# A nanobody against sulfur reduction protein DsrE

The starting design was a nanobody (VHH) that lay against a mostly helical face of DsrE from Betaproteobacteria. All structures and binding effects here were predicted and scored computationally, not measured.

Target: MSGHPSLAILMWSADLSAPERLATPFVMAQAALALDATVELYFTARSVQLLTPAAGATPIGFGAERLALGAYLAQSHAAGVRMYACSQALHAAGLRREDLIPACQGLGGSVQFIDRSLDPAWRTLVF

Starting nanobody: QVKLEESGGGSVQTGGSLRLTCAASGRTASKYVMGWFRQAPGKEREFVSGINILGEVTGYADSVKGRFTISRDNAKNTVDLQMNSLKPEDTAIYYCAAANMFADISRESNILYWGQGTQVTVSS

This is the structural model for those sequences.
């Protein structure tokens, strides 16, 4: 069965200081899933902190219809989005893998993301 | 594209029960928040209940709380509405509805796909 290209999204500058910007990467991931694409999210730099349970309580996005970050993460995961955290970014933040939500598939850094960006079967977006 | 087909409507006496089923077809059907609306004759269509892709209830209309239960089976791509203690006021056409997974299903303006509706009639 033919499908759409796969999508890799880098979460680089996204953090809780600008929650109105945080829903858009998940909305784009949802749109790709609705088109039957495979979706990966890579969290690096300050964005790795979005994968902590404490961060999940924060309502994100804009307008009156705001879900908590944790709801976006849990539903994205249930829908098949694969989520990876950069190990160097975790170390710099003083976090271990066990501090992250269970939905995080594992560790994935610059080499794994660049492998996607160099693969013609993949498209990339950065937030 | 998702198609929605309701079943299980019919006539029942006051105090009775009915179970509505919405069958969703399409390869991505399990990735939508789903719900039920209803429209009584001469009235605006109103939200009844919603359920997200995790199977968590997003809400019930106040008029049905405690009497109706929404549930979801992603393996079958179905959403059910169990309606107990039915009243004549529950008489309406019941519509299955789907929206983008993060949308507020209770807002009619967010609905992307509608079923054709199934009649529920509750007699005194």
């Amino acid at each position: 069965m033919s499908g759409h290209p796969s999508l890799a999204i880098l979460m680089w500058s996204a953090d809780l200081s600008a929650p109105e910007r945080l829903a858009t990467p998940f909305v784009m991931a949802q749109a790709a899933l609705a088109l039957d694409a495979t979706v990966e999210l890579y969290f690096t730099a300050r964005s790795v902190q979005l994968l902590t349970p404490a961060a999940g309580a924060t309502p994100i996005g804009f307008g009156a219809e705001r879900l908590a970050l944790g709801a976006y993460l849990a539903q994205s995961h249930a829908a098949g989005v694969r989520m990876y955290a950069c190990s160097q970014a975790l170390h710099a933040a003083g976090l271990r893998r066990e501090d992250l939500i269970p939905a995080c598939q594992g560790l994935g850094g610059s080499v794994q993301f660049i492998d996607r960006s160099l693969d013609p079967a993949w498209r990339t977006l950065v937030f | 594209q998702v198609k929605l087909e309701e079943s299980g409507g019919g006539s029942v006496q006051t105090g009775g029960s009915l179970r509505l089923t919405c069958a969703a077809s399409g390869r991505t059907a399990s990735k939508y928040v789903m719900g039920w609306f209803r429209q009584a004759p001469g009235k605006e269509r109103e939200f009844v209940s919603g359920i997200n892709i995790l199977g968590e209830v997003t809400g019930y209309a106040d008029s049905v709380k405690g009497r109706f239960t929404i549930s979801r089976d992603n393996a079958k791509n179905t959403v059910d509405l169990q309606m107990n203690s039915l009243k004549p006021e529950d008489t309406a056409i019941y519509y299955c509805a789907a929206a983008n997974m993060f949308a507020d299903i209770s807002r009619e303006s967010n609905i992307l796909y509608w079923g054709q509706g199934t009649q529920v009639t509750v007699s005194s």

Numbering is sequential along each chain. In CDR1, R27 formed a salt bridge with target D36, T28 lay against target A34 and D36, and K31 met target L33 and A79. CDR2 residues N52, I53 and L54 covered the target helix bearing A74, Q75, A78 and A79. In CDR3, N100 hydrogen-bonded to target Q30, M101 touched target Q30, Q75 and A79, and F102 nestled among target F26, Q30, L67, Y72 and Q75. Binder D104 sat near target E65. Each step mutated the incumbent, the best design so far.

1. With L54->V and F102->V, predicted affinity fell sharply. The variant could not be placed reliably, so its contacts were unknown. L54 had covered target A74, Q75 and A78, and F102 had filled the pocket by target F26 and Y72. Valine probably lacked the reach for one or both sites.

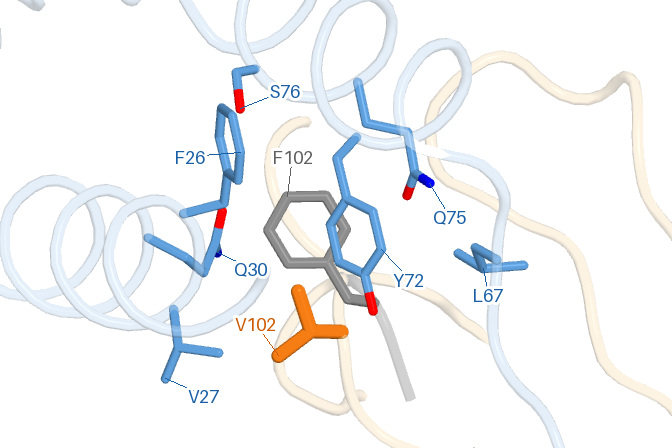
F102->V near target F26, L67 and Y72, with the old side chain gray, the new one orange and target residues blue. Throughout, dashed lines are the polar contacts of just the one model drawn; only those that persist from model to model count as bonds in the text.

2. The variant carrying T28->E, I53->G and D104->K was predicted to bind far worse, and its placement was uncertain. Glycine removed the side chain that had covered target Q75, A78 and A79, while glutamate risked repulsion from target D36. Lysine might have complemented target E65, but no benefit showed in this company.

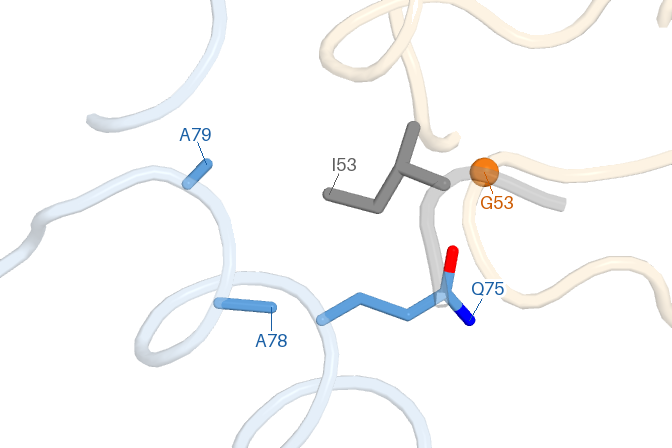
I53->G beside target Q75, A78 and A79.

3. R27->F, L54->V and N110->H gave much lower predicted affinity and no dependable complex. Phenylalanine could not keep the salt bridge to target D36, and valine again shortened a CDR2 contact residue. Binder N110 had made no consistent contact, which made the other two likelier causes.

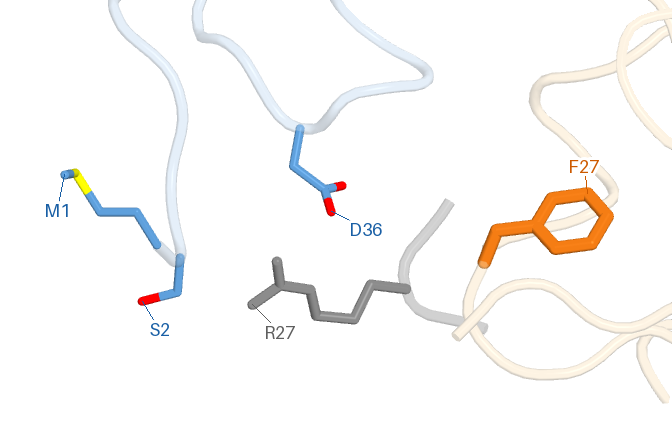
R27->F near target D36, M1 and S2.

4. Combining T28->R with I53->F was far inferior by the score. No clear binding mode emerged. Both residues had rested against target alanines, T28 at A34 and I53 at A78 and A79. Larger side chains may have crowded these close fits, despite arginine's potential attraction to target D36.

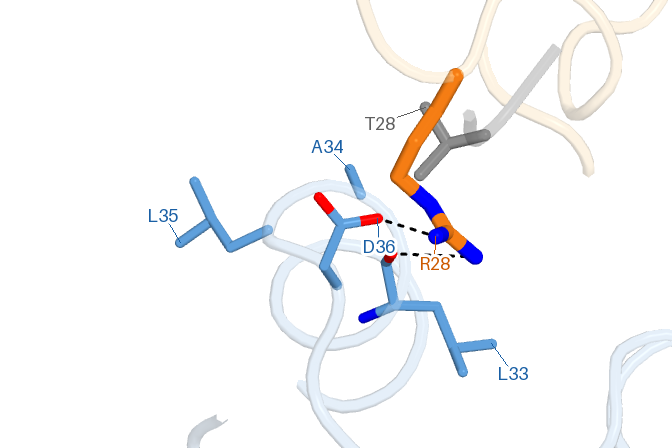
T28->R beside target A34 and D36.

5. After T28->L and F102->I, predicted affinity dropped steeply, leaving the docking unresolved. Leucine put a larger, nonpolar group by the carboxylate of target D36. Isoleucine kept position 102 hydrophobic but lacked the flat ring that had met target F26 and Y72, so shape may have mattered.

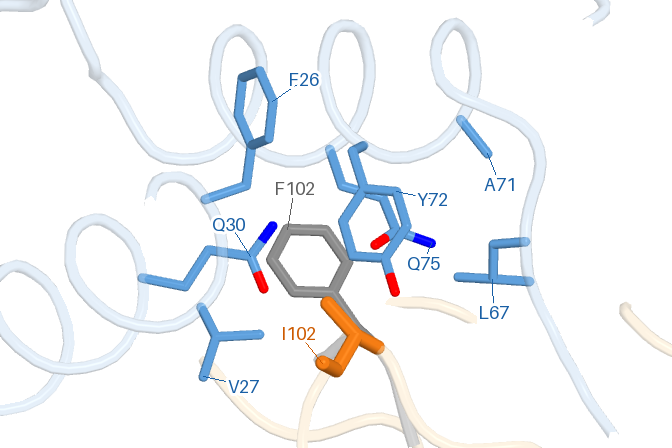
F102->I among target F26, L67 and Y72.

6. N52->S, N100->H and F102->I together were predicted to bind much worse. The model settled on no trustworthy arrangement. N52 had touched target Q75, while N100 and F102 had both engaged target Q30. Losing the F102 ring was again a suspect, although the other mutations could have contributed.

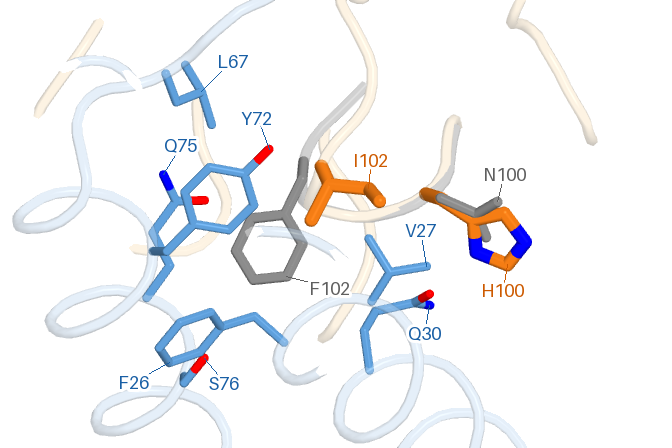
F102->I and N100->H, overlaid on the earlier design's pose, near target F26, Q30 and Y72.

7. Predicted affinity was far lower with K31->M and D104->R, and the complex was poorly defined. Methionine should have suited target L33 and A79, which K31 had touched, and arginine offered a charge opposite to target E65. The earlier contacts did not explain this loss.

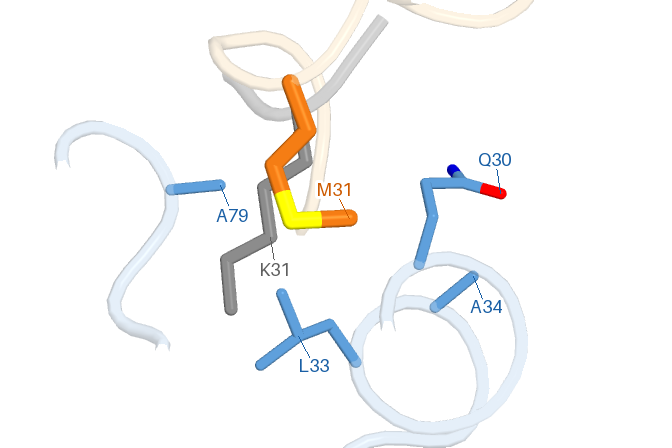
K31->M beside target L33 and A79.

8. With N100->Q and D104->N, predicted affinity rose. Glutamine retained both the hydrogen bond and the packing with target Q30. Asparagine replaced a like-charge encounter with a hydrogen bond to target E65. That was the more evident chemical gain, though neither mutation was tested alone. This variant became the incumbent.

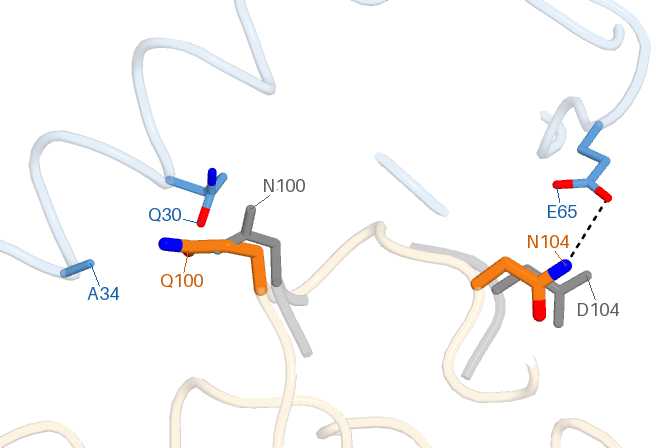
N100->Q and D104->N with target Q30, A34 and E65.

9. L54->I, Q100->P and M101->L made a design predicted to bind worse. I54 kept target A74 but lost Q75. P100 only grazed target Q30, without the hydrogen bond, and L101 kept target Q30 and Q75 but no longer reached A79. The thinner contact at all three sites plausibly explained the decline, and the step 8 design stayed.

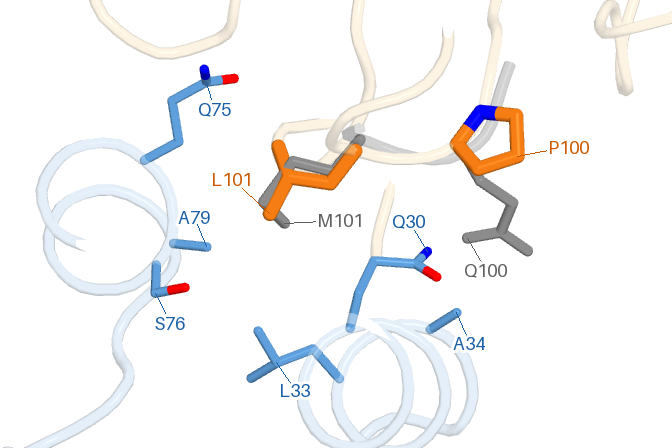
M101->L and Q100->P near target Q30, Q75 and A79.

10. For K31->T, Q100->R and F102->I, predicted affinity fell a long way, with no credible placement. Threonine shortened the side chain that had reached target L33, arginine brought bulk and charge to target Q30, and isoleucine again removed the pocket's ring. Their costs could not be separated.

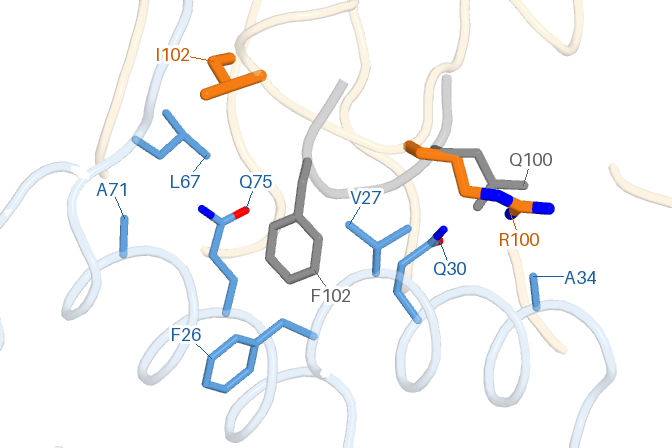
F102->I and Q100->R, overlaid on the earlier design's pose, near target F26, Q30 and A34.

11. By the score, Y32->W with M101->I and F102->H was greatly inferior. Its binding geometry remained undetermined. Y32 had only brushed target A34, whereas the other two had been central. Isoleucine may have lacked methionine's reach toward target A79, and histidine offered a smaller, more polar ring to a largely hydrophobic pocket.

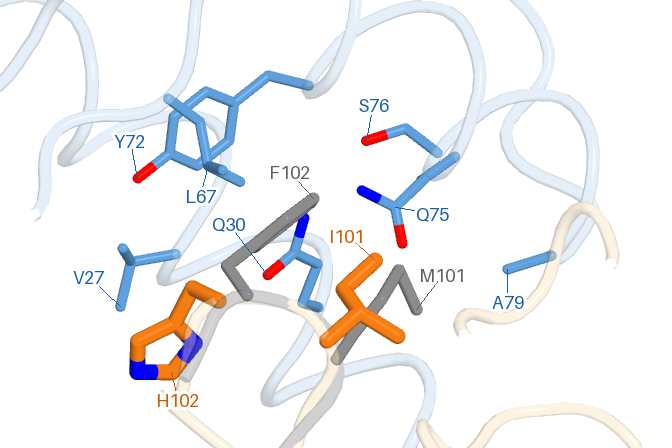
F102->H and M101->I near target Q30, Y72 and Q75.

12. N52->S, Q100->T and M101->Y lowered predicted affinity greatly and yielded no convincing complex. Serine and threonine shortened the side chains facing target Q75 and Q30, respectively. Tyrosine may also have been too bulky where flexible methionine had fitted among target Q30, Q75 and A79.

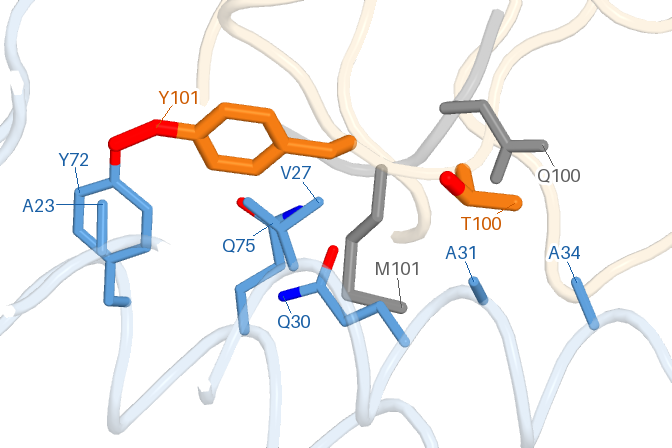
M101->Y and Q100->T near target Q30, A34 and Q75.

13. The pair Q100->R and F102->Y was predicted to bind far worse, with its orientation in doubt. Tyrosine preserved the ring but added a hydroxyl that the pocket by target F26 and L67 may not have accommodated. Arginine beside target Q30, also present in step 10, could equally have been responsible.

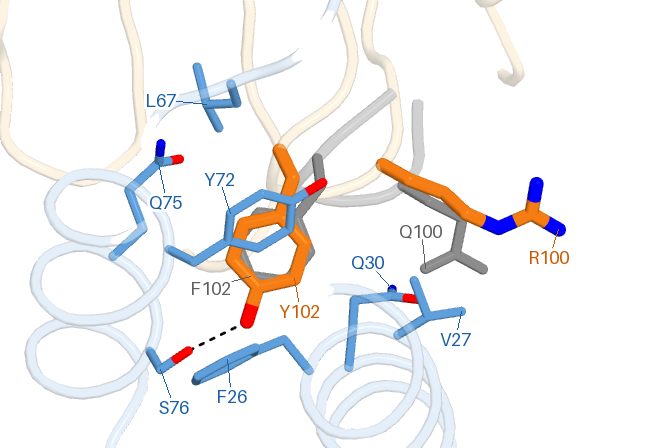
F102->Y and Q100->R near target F26, Q30 and Y72.

14. Q100->L, N104->D and L112->H gave higher predicted affinity. Leucine stayed against target Q30 without a side-chain hydrogen bond, while the backbones of M101 and F102 gained hydrogen bonds to that residue. Those bonds probably outweighed the return of like charge near target E65. Position 112 made no consistent contact before or after. The new incumbent carried all three mutations.

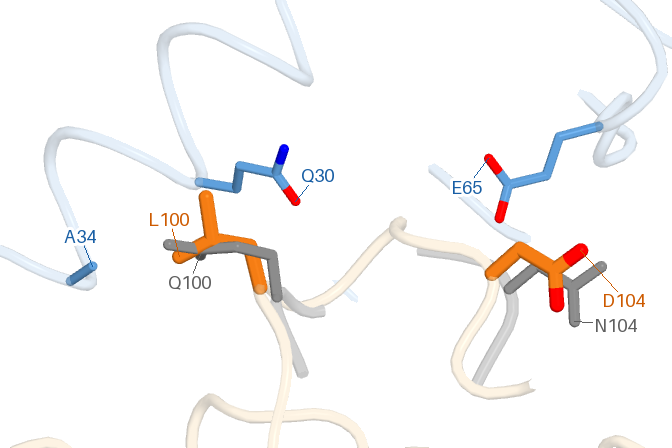
Q100->L and N104->D with target Q30, A34 and E65.

15. Y32->W, V33->A and D104->N proved superior by the score. Tryptophan lay properly against target A34, which tyrosine had only skimmed, and N104 restored the hydrogen bond to target E65. Binder position 33 stayed out of steady contact. All three were carried forward, and the result suggested that W32 had not been the main problem in step 11.

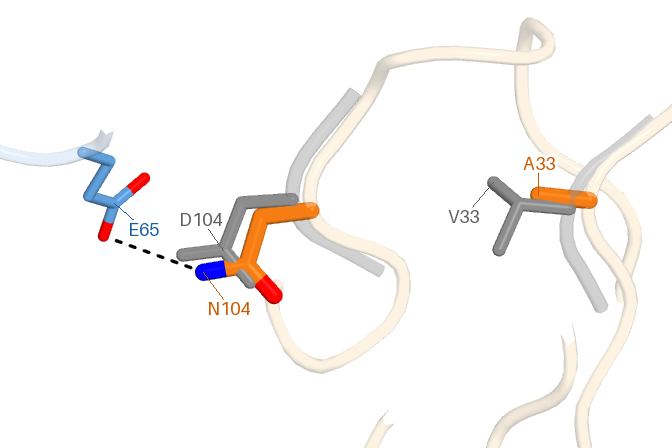
D104->N and V33->A, with target E65.

16. Predicted affinity fell heavily with T28->K, L54->V and R107->L. The variant had no well-supported position on the target. In the incumbent, R107 formed a salt bridge with target E65, which leucine could not make. Lysine also disturbed the compact contact at target A34 and D36, and valine may have fallen short of target A74 and Q75.

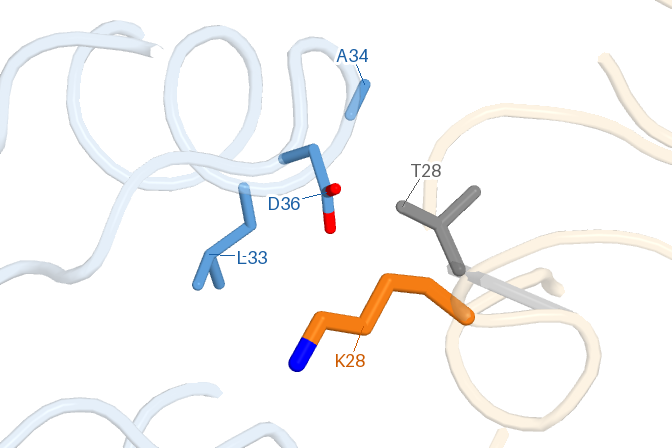
T28->K near target L33, A34 and D36.

17. M101->T, F102->L and R107->N left predicted affinity much lower and the interface indeterminate. The smaller side chains probably weakened packing around target Y72, Q75 and A79, perhaps unseating the backbone hydrogen bonds to target Q30. Asparagine also removed the charge that had paired with target E65.

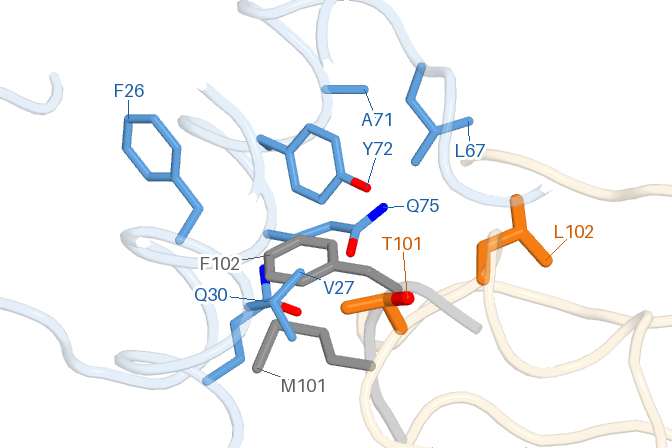
F102->L and M101->T near target F26, Q30 and Y72.

The step 15 design was the best overall, with a confidently modelled interface and far higher predicted affinity than the start. It carried Y32->W, V33->A, N100->L, D104->N and L112->H.

Final nanobody: QVKLEESGGGSVQTGGSLRLTCAASGRTASKWAMGWFRQAPGKEREFVSGINILGEVTGYADSVKGRFTISRDNAKNTVDLQMNSLKPEDTAIYYCAAALMFANISRESNIHYWGQGTQVTVSS

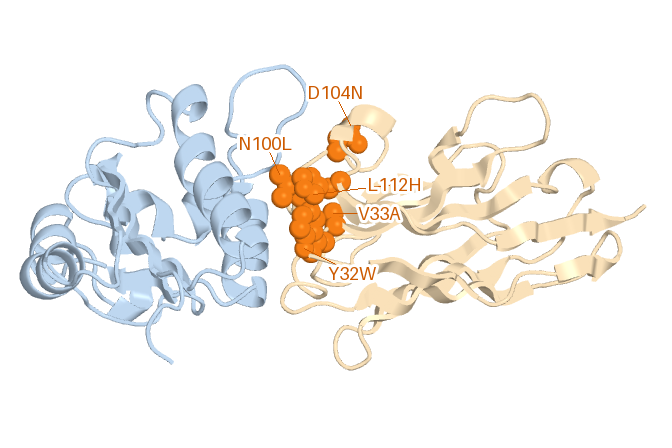
The final complex, with the target pale blue, the binder pale orange and side chains that differ from the start as orange spheres.

The predictions favored an interface centred on CDR3: phenylalanine at 102 in the pocket by target F26, L67 and Y72, and flexible methionine at 101 reaching target Q75 and A79. Both backbones hydrogen-bonded to target Q30, with leucine at 100 alongside. Target E65 was best served by neutral N104 and positive R107. In CDR1, the preferred arrangement was R27 paired with target D36, small T28 and broad W32 against target A34, and long K31 at target L33. In CDR2, N52 met target Q75, while hydrophobic I53 and L54 covered the surrounding helix.

The predictions argued against replacing F102 or M101, shortening the CDR2 side chains, enlarging position 28, or giving up either salt bridge. Positive charge at 100 or 104 appeared only in much poorer variants. Because mutations always came in groups, these preferences remained inferences about individual positions.